The target is a DUF3263 domain-containing protein from Microbacterium, a family named for a domain of unknown function, and the sequence shown may be one domain of it. The binder is a 92-residue minibinder. Every verdict on binding here rests on a predicted score for the interface, and the structures are computed too; nothing has been measured.

Target sequence: MPAPTVQQLLDFEAAHADGLGDIEGEIRRMLGIPPARYFQLLMRAAATMEGQAHDAITAHRILRQIATSRATAAPSPGRAGPRGARS

Starting binder sequence: MSKKEKLIKILAEKLREFAEKQGIKLSDEQFKRLENLLQAFVEGLKDLYMRQFGGPSKNDETFEKFLAEFIAELDEDSLKFLASKMLKKLKQ

Computed backbone of the complex, before any changes:
Amino acid sequence: MPAPTVQQLLDFEAAHADGLGDIEGEIRRMLGIPPARYFQLLMRAAATMEGQAHDAITAHRILRQIATSRATAAPSPGRAGPRGARS
Amino acid sequence: MSKKEKLIKILAEKLREFAEKQGIKLSDEQFKRLENLLQAFVEGLKDLYMRQFGGPSKNDETFEKFLAEFIAELDEDSLKFLASKMLKKLKQ
């Protein structure tokens, strides 16, 4: 089975962003890969120029979701750690 | 230590080992920063997981099982992607 293309991954994500239905089964059936693999490939697809040219909205949403400095990127003096929640 | 925290430590160790194979040695301070960066990454991955698979049966326990599988399924290209992202942040 050929691996999903960058376009196929982003199109699948965009079509299923609301999480309705049996998405895990759909990933296995339609893309031919395990769900954990899908997330790895999706992150990589979103980071490519090809992916961003294909679907900038979906690609940037994914990149934002996995950003390691989501809360604040600006340099700030004296900021204590941002942890307050246990999740 | 929670199951998620243990999995994050395992992932951090995988990335440290991958970086060392590429000739990059992390100090203990850098490794601690890597764990913090991966905590943020895992929270984002959880948000994607809940958005995509969300439903009454999806909770912290199902995410932890998924995260374990995510780590076990990491191939070299995905390790390279994550290591590159984290090392860039460690350099500030």

The site on the target is mostly helical. Its greasy part includes I23, I27, P35, F39, M43 and I66, with charged E24, R37 and R44 among them, and a loop around T68 and S69 lies at one end. The binder covers it with helices 2, 3 and 4. The starting design is the first reference, and a variant replaces it only when it ranks better.

What happens with G44N, in helix 2 of the binder, where G44 makes only slight contact with the target's Q65? The variant is predicted to bind more tightly and becomes the reference. The N44 side chain hydrogen-bonds to the backbone of the target's A67 and S69, and also to R70. The likely reason is that asparagine brings a polar side chain to a polar loop, where glycine has none.

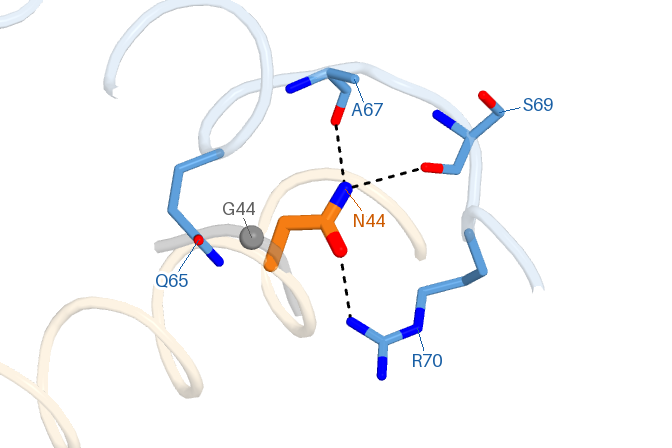
G44N in close-up, with the old side chain in gray, the new one in orange and the target's Q65, A67, S69 and R70 in blue. In every panel, a dashed line is a polar contact in that particular model; the discussion ignores those that don't recur across predictions.

What does N44Y do, given that N44 now hydrogen-bonds to the target's A67, S69 and R70? It ranks far worse, so N44 stays. Y44 lies against the target's Q65, I66 and S69, the hydrogen bonds are gone, and the whole binder shifts, with L37 and A40 losing T68. Tyrosine is probably too bulky for this spot.

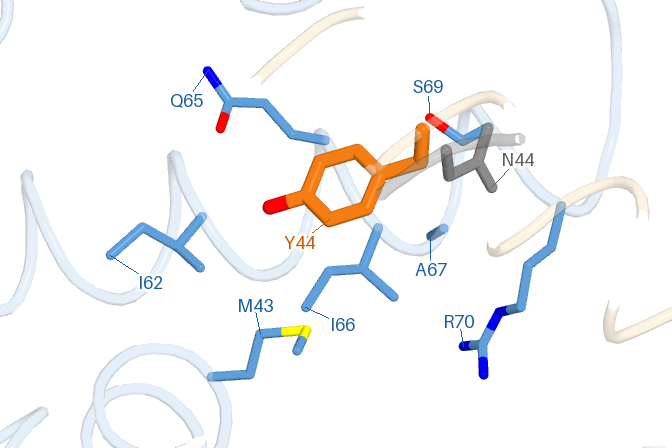
N44Y in close-up, with the target's M43, I62, Q65, I66, A67, S69 and R70.

How does L74K+D75E fare, in the loop before helix 4? In the reference, L74 rests on the target's Q40, and D75 forms salt bridges with R37 and R44. The pair is predicted to be strongly deleterious, and the reference is unchanged. E75 keeps both salt bridges, but K74 holds no lasting contact. An added positive charge may suit this arginine-bearing region poorly, though the two replacements are not separated.

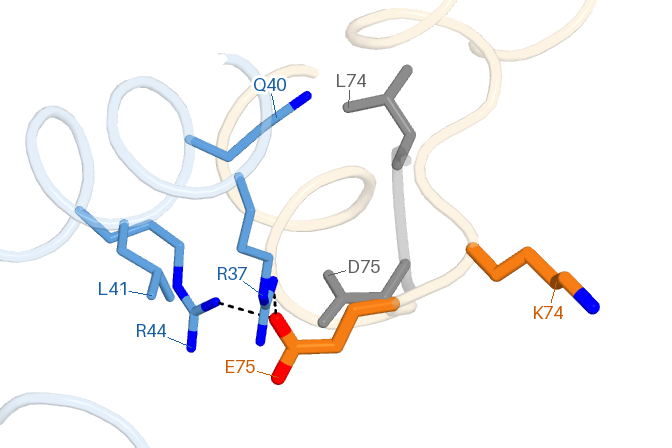
L74K and D75E in close-up, with the target's R37, Q40, L41 and R44.

What if D75, with its salt bridges to the target's R37 and R44, is changed alone, as D75F? The variant is predicted to bind much more weakly and is not kept. F75 lies against R37, and its backbone hydrogen-bonds to Q40, but both salt bridges are lost. The simplest inference is that the acid's negative charge matters between two arginines.

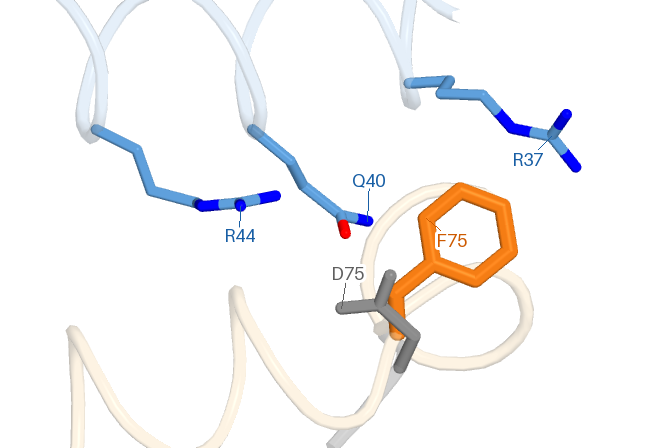
D75F in close-up, with the target's R37, Q40 and R44.

What does F53M+S78T do? F53, in helix 2, sits among the target's I23, E24, I27, P35 and F39; S78, in helix 4, hydrogen-bonds to Q40 and R44. This variant ranks better and is the new reference. M53 keeps all of those neighbors except I23, while T78 still touches Q40 and hydrogen-bonds to R44. Both replacements preserve the general character of the side chain, which may be why they are tolerated, but the contacts do not explain the gain or show which one brings it.

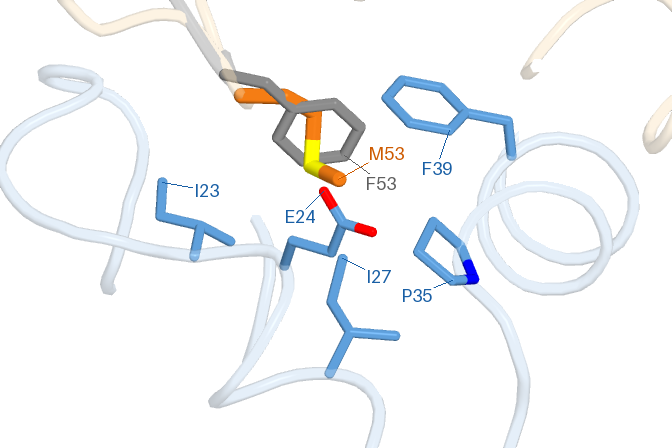
F53M in close-up, with the target's I23, E24, I27, P35 and F39.

How does L37P+E43K compare, with both positions in helix 2? L37 touches the target's T68, while E43 lies against R70 and hydrogen-bonds to it through its own backbone. The pair is expected to hurt binding, so the reference stands. P37 only grazes T68, and K43 has no lasting contact. Lysine beside R70 places like charges together, a plausible cause, but the proline may share the blame.

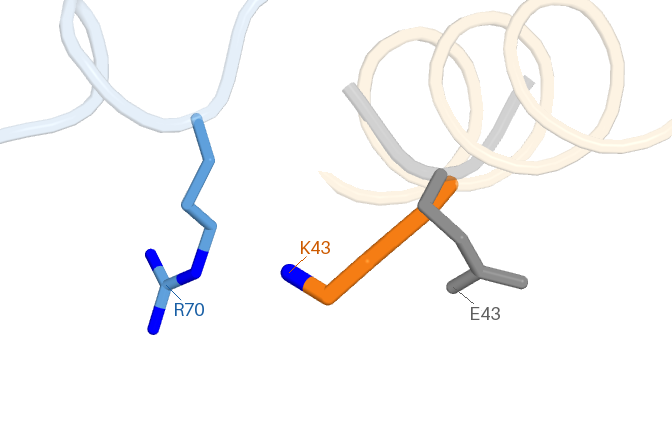
E43K in close-up, with the target's R70.

What follows from R51Q+E73T? R51, in helix 2, makes slight contact with the target's G19 and Q65; E73, at the end of helix 3, does the same with P34, A36, R37 and Q40. The variant is predicted to be beneficial and becomes the reference. Q51 hydrogen-bonds to Q65. T73 lies against R37, hydrogen-bonds to it through its backbone, and also hydrogen-bonds to Q40. Short, uncharged polar side chains seem to suit these polar neighbors, though the gain cannot be divided between the two.

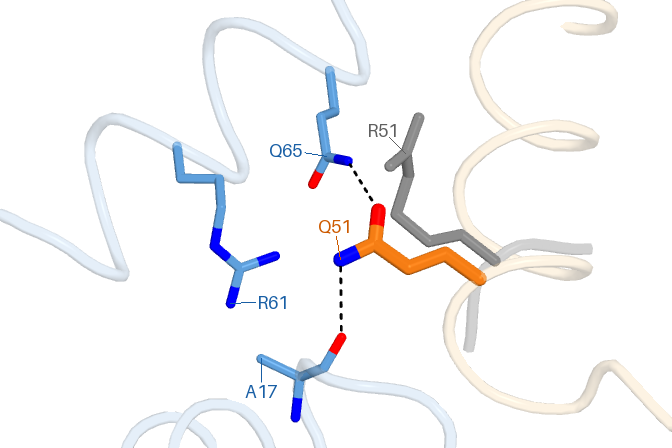
R51Q in close-up, with the target's A17, R61 and Q65.

Does L45F+D77Q change the prediction? L45, in helix 2, lightly touches the target's F39 and Q65, and D77, in helix 4, forms a salt bridge with R44. The variant is predicted to be neutral, so the reference stays. F45 gains contact with F39 and M43, while Q77 trades the salt bridge for a hydrogen bond to R44. A gain at one position may offset a loss at the other, but the pair cannot show that.

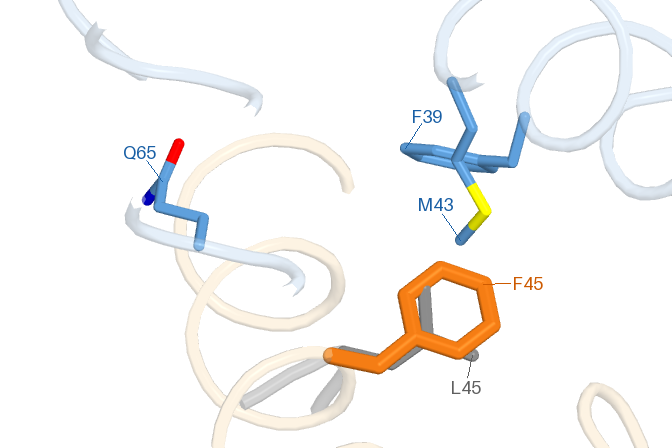
L45F in close-up, with the target's F39, M43 and Q65.

What about E69A+F81Y? E69, in helix 3, rests on the target's A36; F81, in helix 4, touches M43, R44, A47 and I66. It ranks about level with the reference, which is retained. A69 makes only faint contact with A36, and Y81 keeps every neighbor but I66. Tyrosine is still a large aromatic, which probably explains how little changes there.

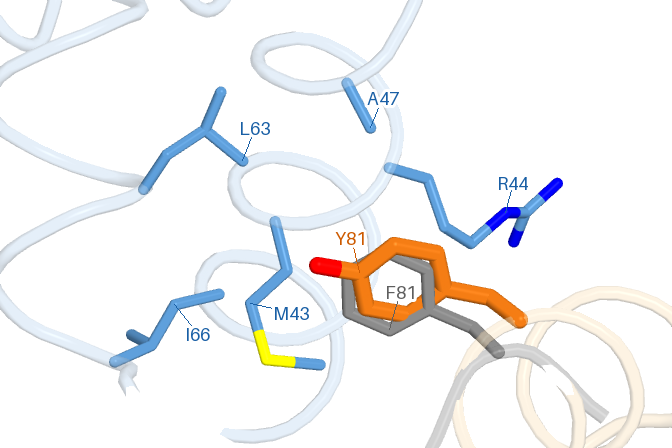
F81Y in close-up, with the target's M43, R44, A47, L63 and I66.

And L37R+L74Q, where L37 touches the target's T68 and L74 touches Q40? No real change is predicted, and the reference holds. R37 of the binder still lies against T68, while Q74 has only slight contact with Q40. Apparently neither leucine is essential for its greasy character, at least when the two change together.

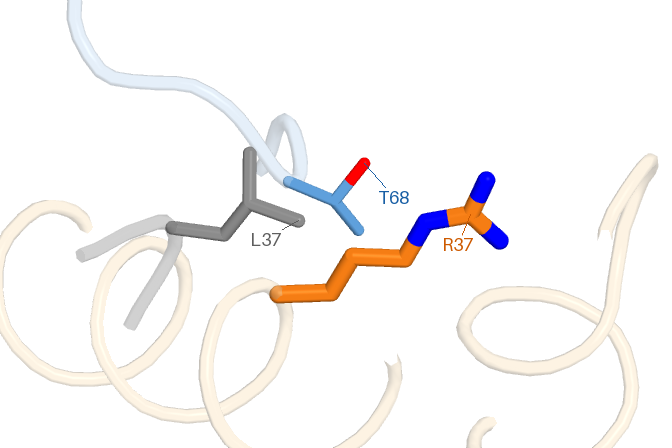
L37R in close-up, with the target's T68.

What does F41R+E69D do? F41, in helix 2, packs between the target's M43 and I66, and E69 rests on A36. The variant is predicted to bind more weakly and is set aside. R41 makes only passing contact with I66, A67 and T68, and D69 has little hold on A36. Putting a charge where a greasy ring sat is the likelier cause, since E69A, tried with F81Y, cost little.

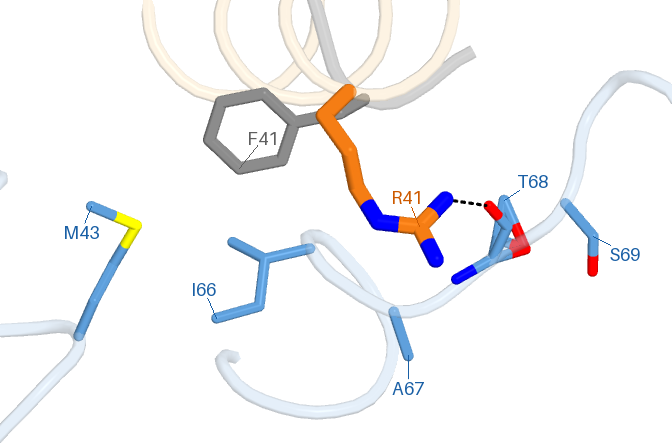
F41R in close-up, with the target's M43, I66, A67, T68 and S69.

How does Y49D+L74R rank? Y49, in helix 2, lies against the target's F39, and L74 touches Q40. It ranks far worse, and the reference remains. The model does not place this complex reliably, so no new contacts can be read from it. One reasonable inference is that a charged aspartate is a poor partner for F39, but the arginine could contribute as well.

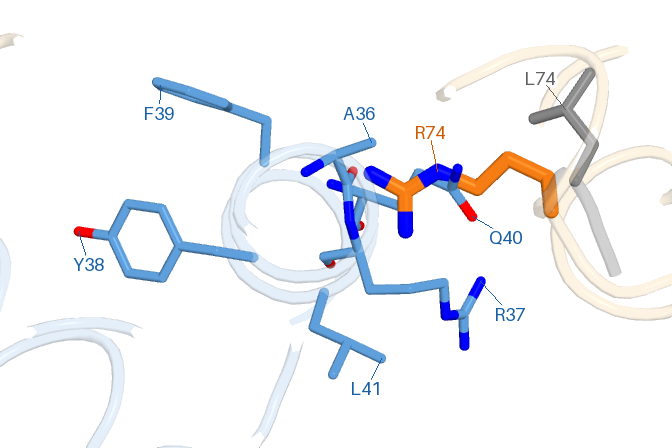
L74R laid onto the earlier design's pose, with the target's A36, R37, Y38, F39, Q40 and L41.

What comes of L74Q+T78W, when L74 touches the target's Q40 and T78 hydrogen-bonds to Q40 and R44? The variant is expected to hurt binding badly, and it is not adopted. W78 covers Q40, M43 and R44 but makes neither hydrogen bond, and Q74 has no lasting contact. Because L74Q was neutral alongside L37R, suspicion falls on the tryptophan, perhaps simply for its size.

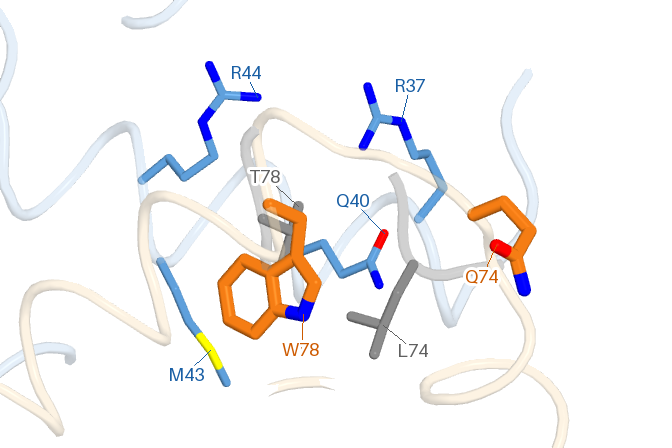
L74Q and T78W in close-up, with the target's R37, Q40, M43 and R44.

What is the effect of F66N+L74F? F66, in helix 3, sits on the target's A36 and F39, and L74 on Q40. The prediction is much weaker binding, so both original residues stay. Again the complex has no dependable modelled position, and no new contacts can be described. Asparagine is smaller and polar, probably a poor substitute for a ring against F39, though L74F is not cleared.

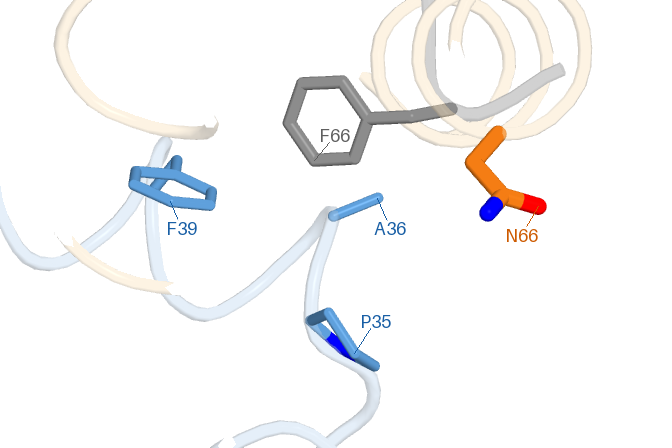
F66N laid onto the earlier design's pose, with the target's P35, A36 and F39.

What about F41K+Y49I, where F41 touches the target's M43 and I66, and Y49 touches F39? This one is predicted to be strongly deleterious, and the reference is kept. K41 hydrogen-bonds to the backbone of I66 but loses its greasy contacts, while I49 still rests on F39. As with F41R, a positive charge replaces an aromatic ring in a greasy spot, which is the likelier problem.

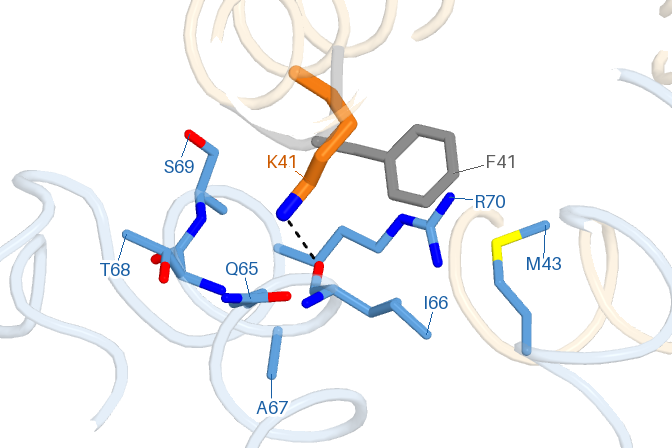
F41K in close-up, with the target's M43, Q65, I66, A67, T68, S69 and R70.

What does L37A+Y49F+K89A do? L37 touches the target's T68, Y49 lies against F39, and K89, near the end of helix 4, barely reaches T68. The variant is predicted to bind more tightly and becomes the reference. A37 has only slight contact with T68, F49 keeps its place on F39, and A89 now rests on T68. Nearby, K85 gains a hydrogen bond to the backbone of I66. Small alanines may allow a closer fit around T68, but no single replacement can be credited.

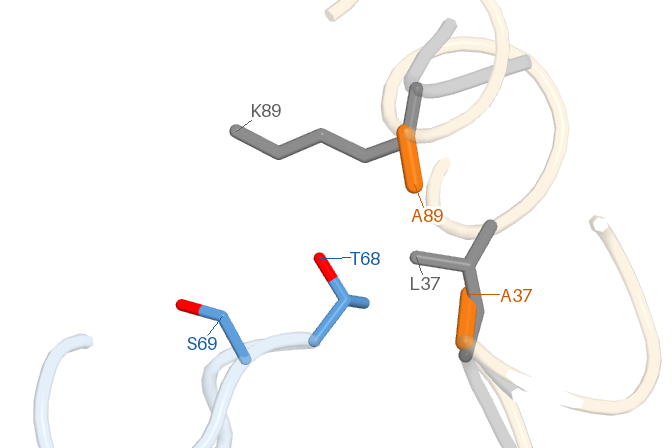
L37A and K89A in close-up, with the target's T68 and S69.

This is the best design overall, predicted to bind much more tightly than the start. It carries L37A, G44N, Y49F, R51Q, F53M, E73T, S78T and K89A.

Final binder sequence: MSKKEKLIKILAEKLREFAEKQGIKLSDEQFKRLENALQAFVENLKDLFMQQMGGPSKNDETFEKFLAEFIATLDEDTLKFLASKMLKALKQ

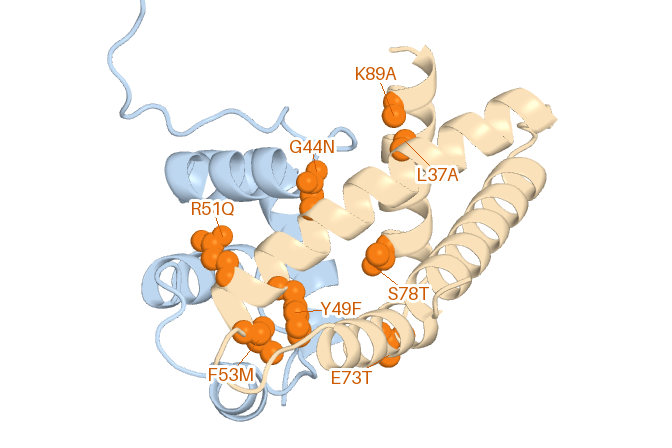
The whole final complex, target in pale blue and binder in pale orange, with the side chains that differ from the start as orange spheres.

What, then, does this target seem to want from a binder? The predictions favor a greasy center: F41 against the target's M43 and I66, F66 against A36 and F39, and an aromatic at 49 against F39. Charged or polar replacements at these positions all came in variants that ranked worse, though always with a partner. Position 53 accepts methionine as well as phenylalanine, and F81 seems to tolerate tyrosine.

Around that center, the predictions favor matched polar groups. The clearest cases, each tested alone, are N44 for the loop at A67, S69 and R70, where tyrosine fails, and D75 for R37 and R44, where phenylalanine fails. A small hydroxyl residue at 78 looks better than tryptophan, and Q51 and T73 arrived together in a gain.

What is best avoided? Probably added positive charge at 41, 43 and 74, and bulk at 44 and 78. Near T68, alanine at 37 and 89 belongs to the best design, yet arginine at 37 was neutral in company, so that preference is loose.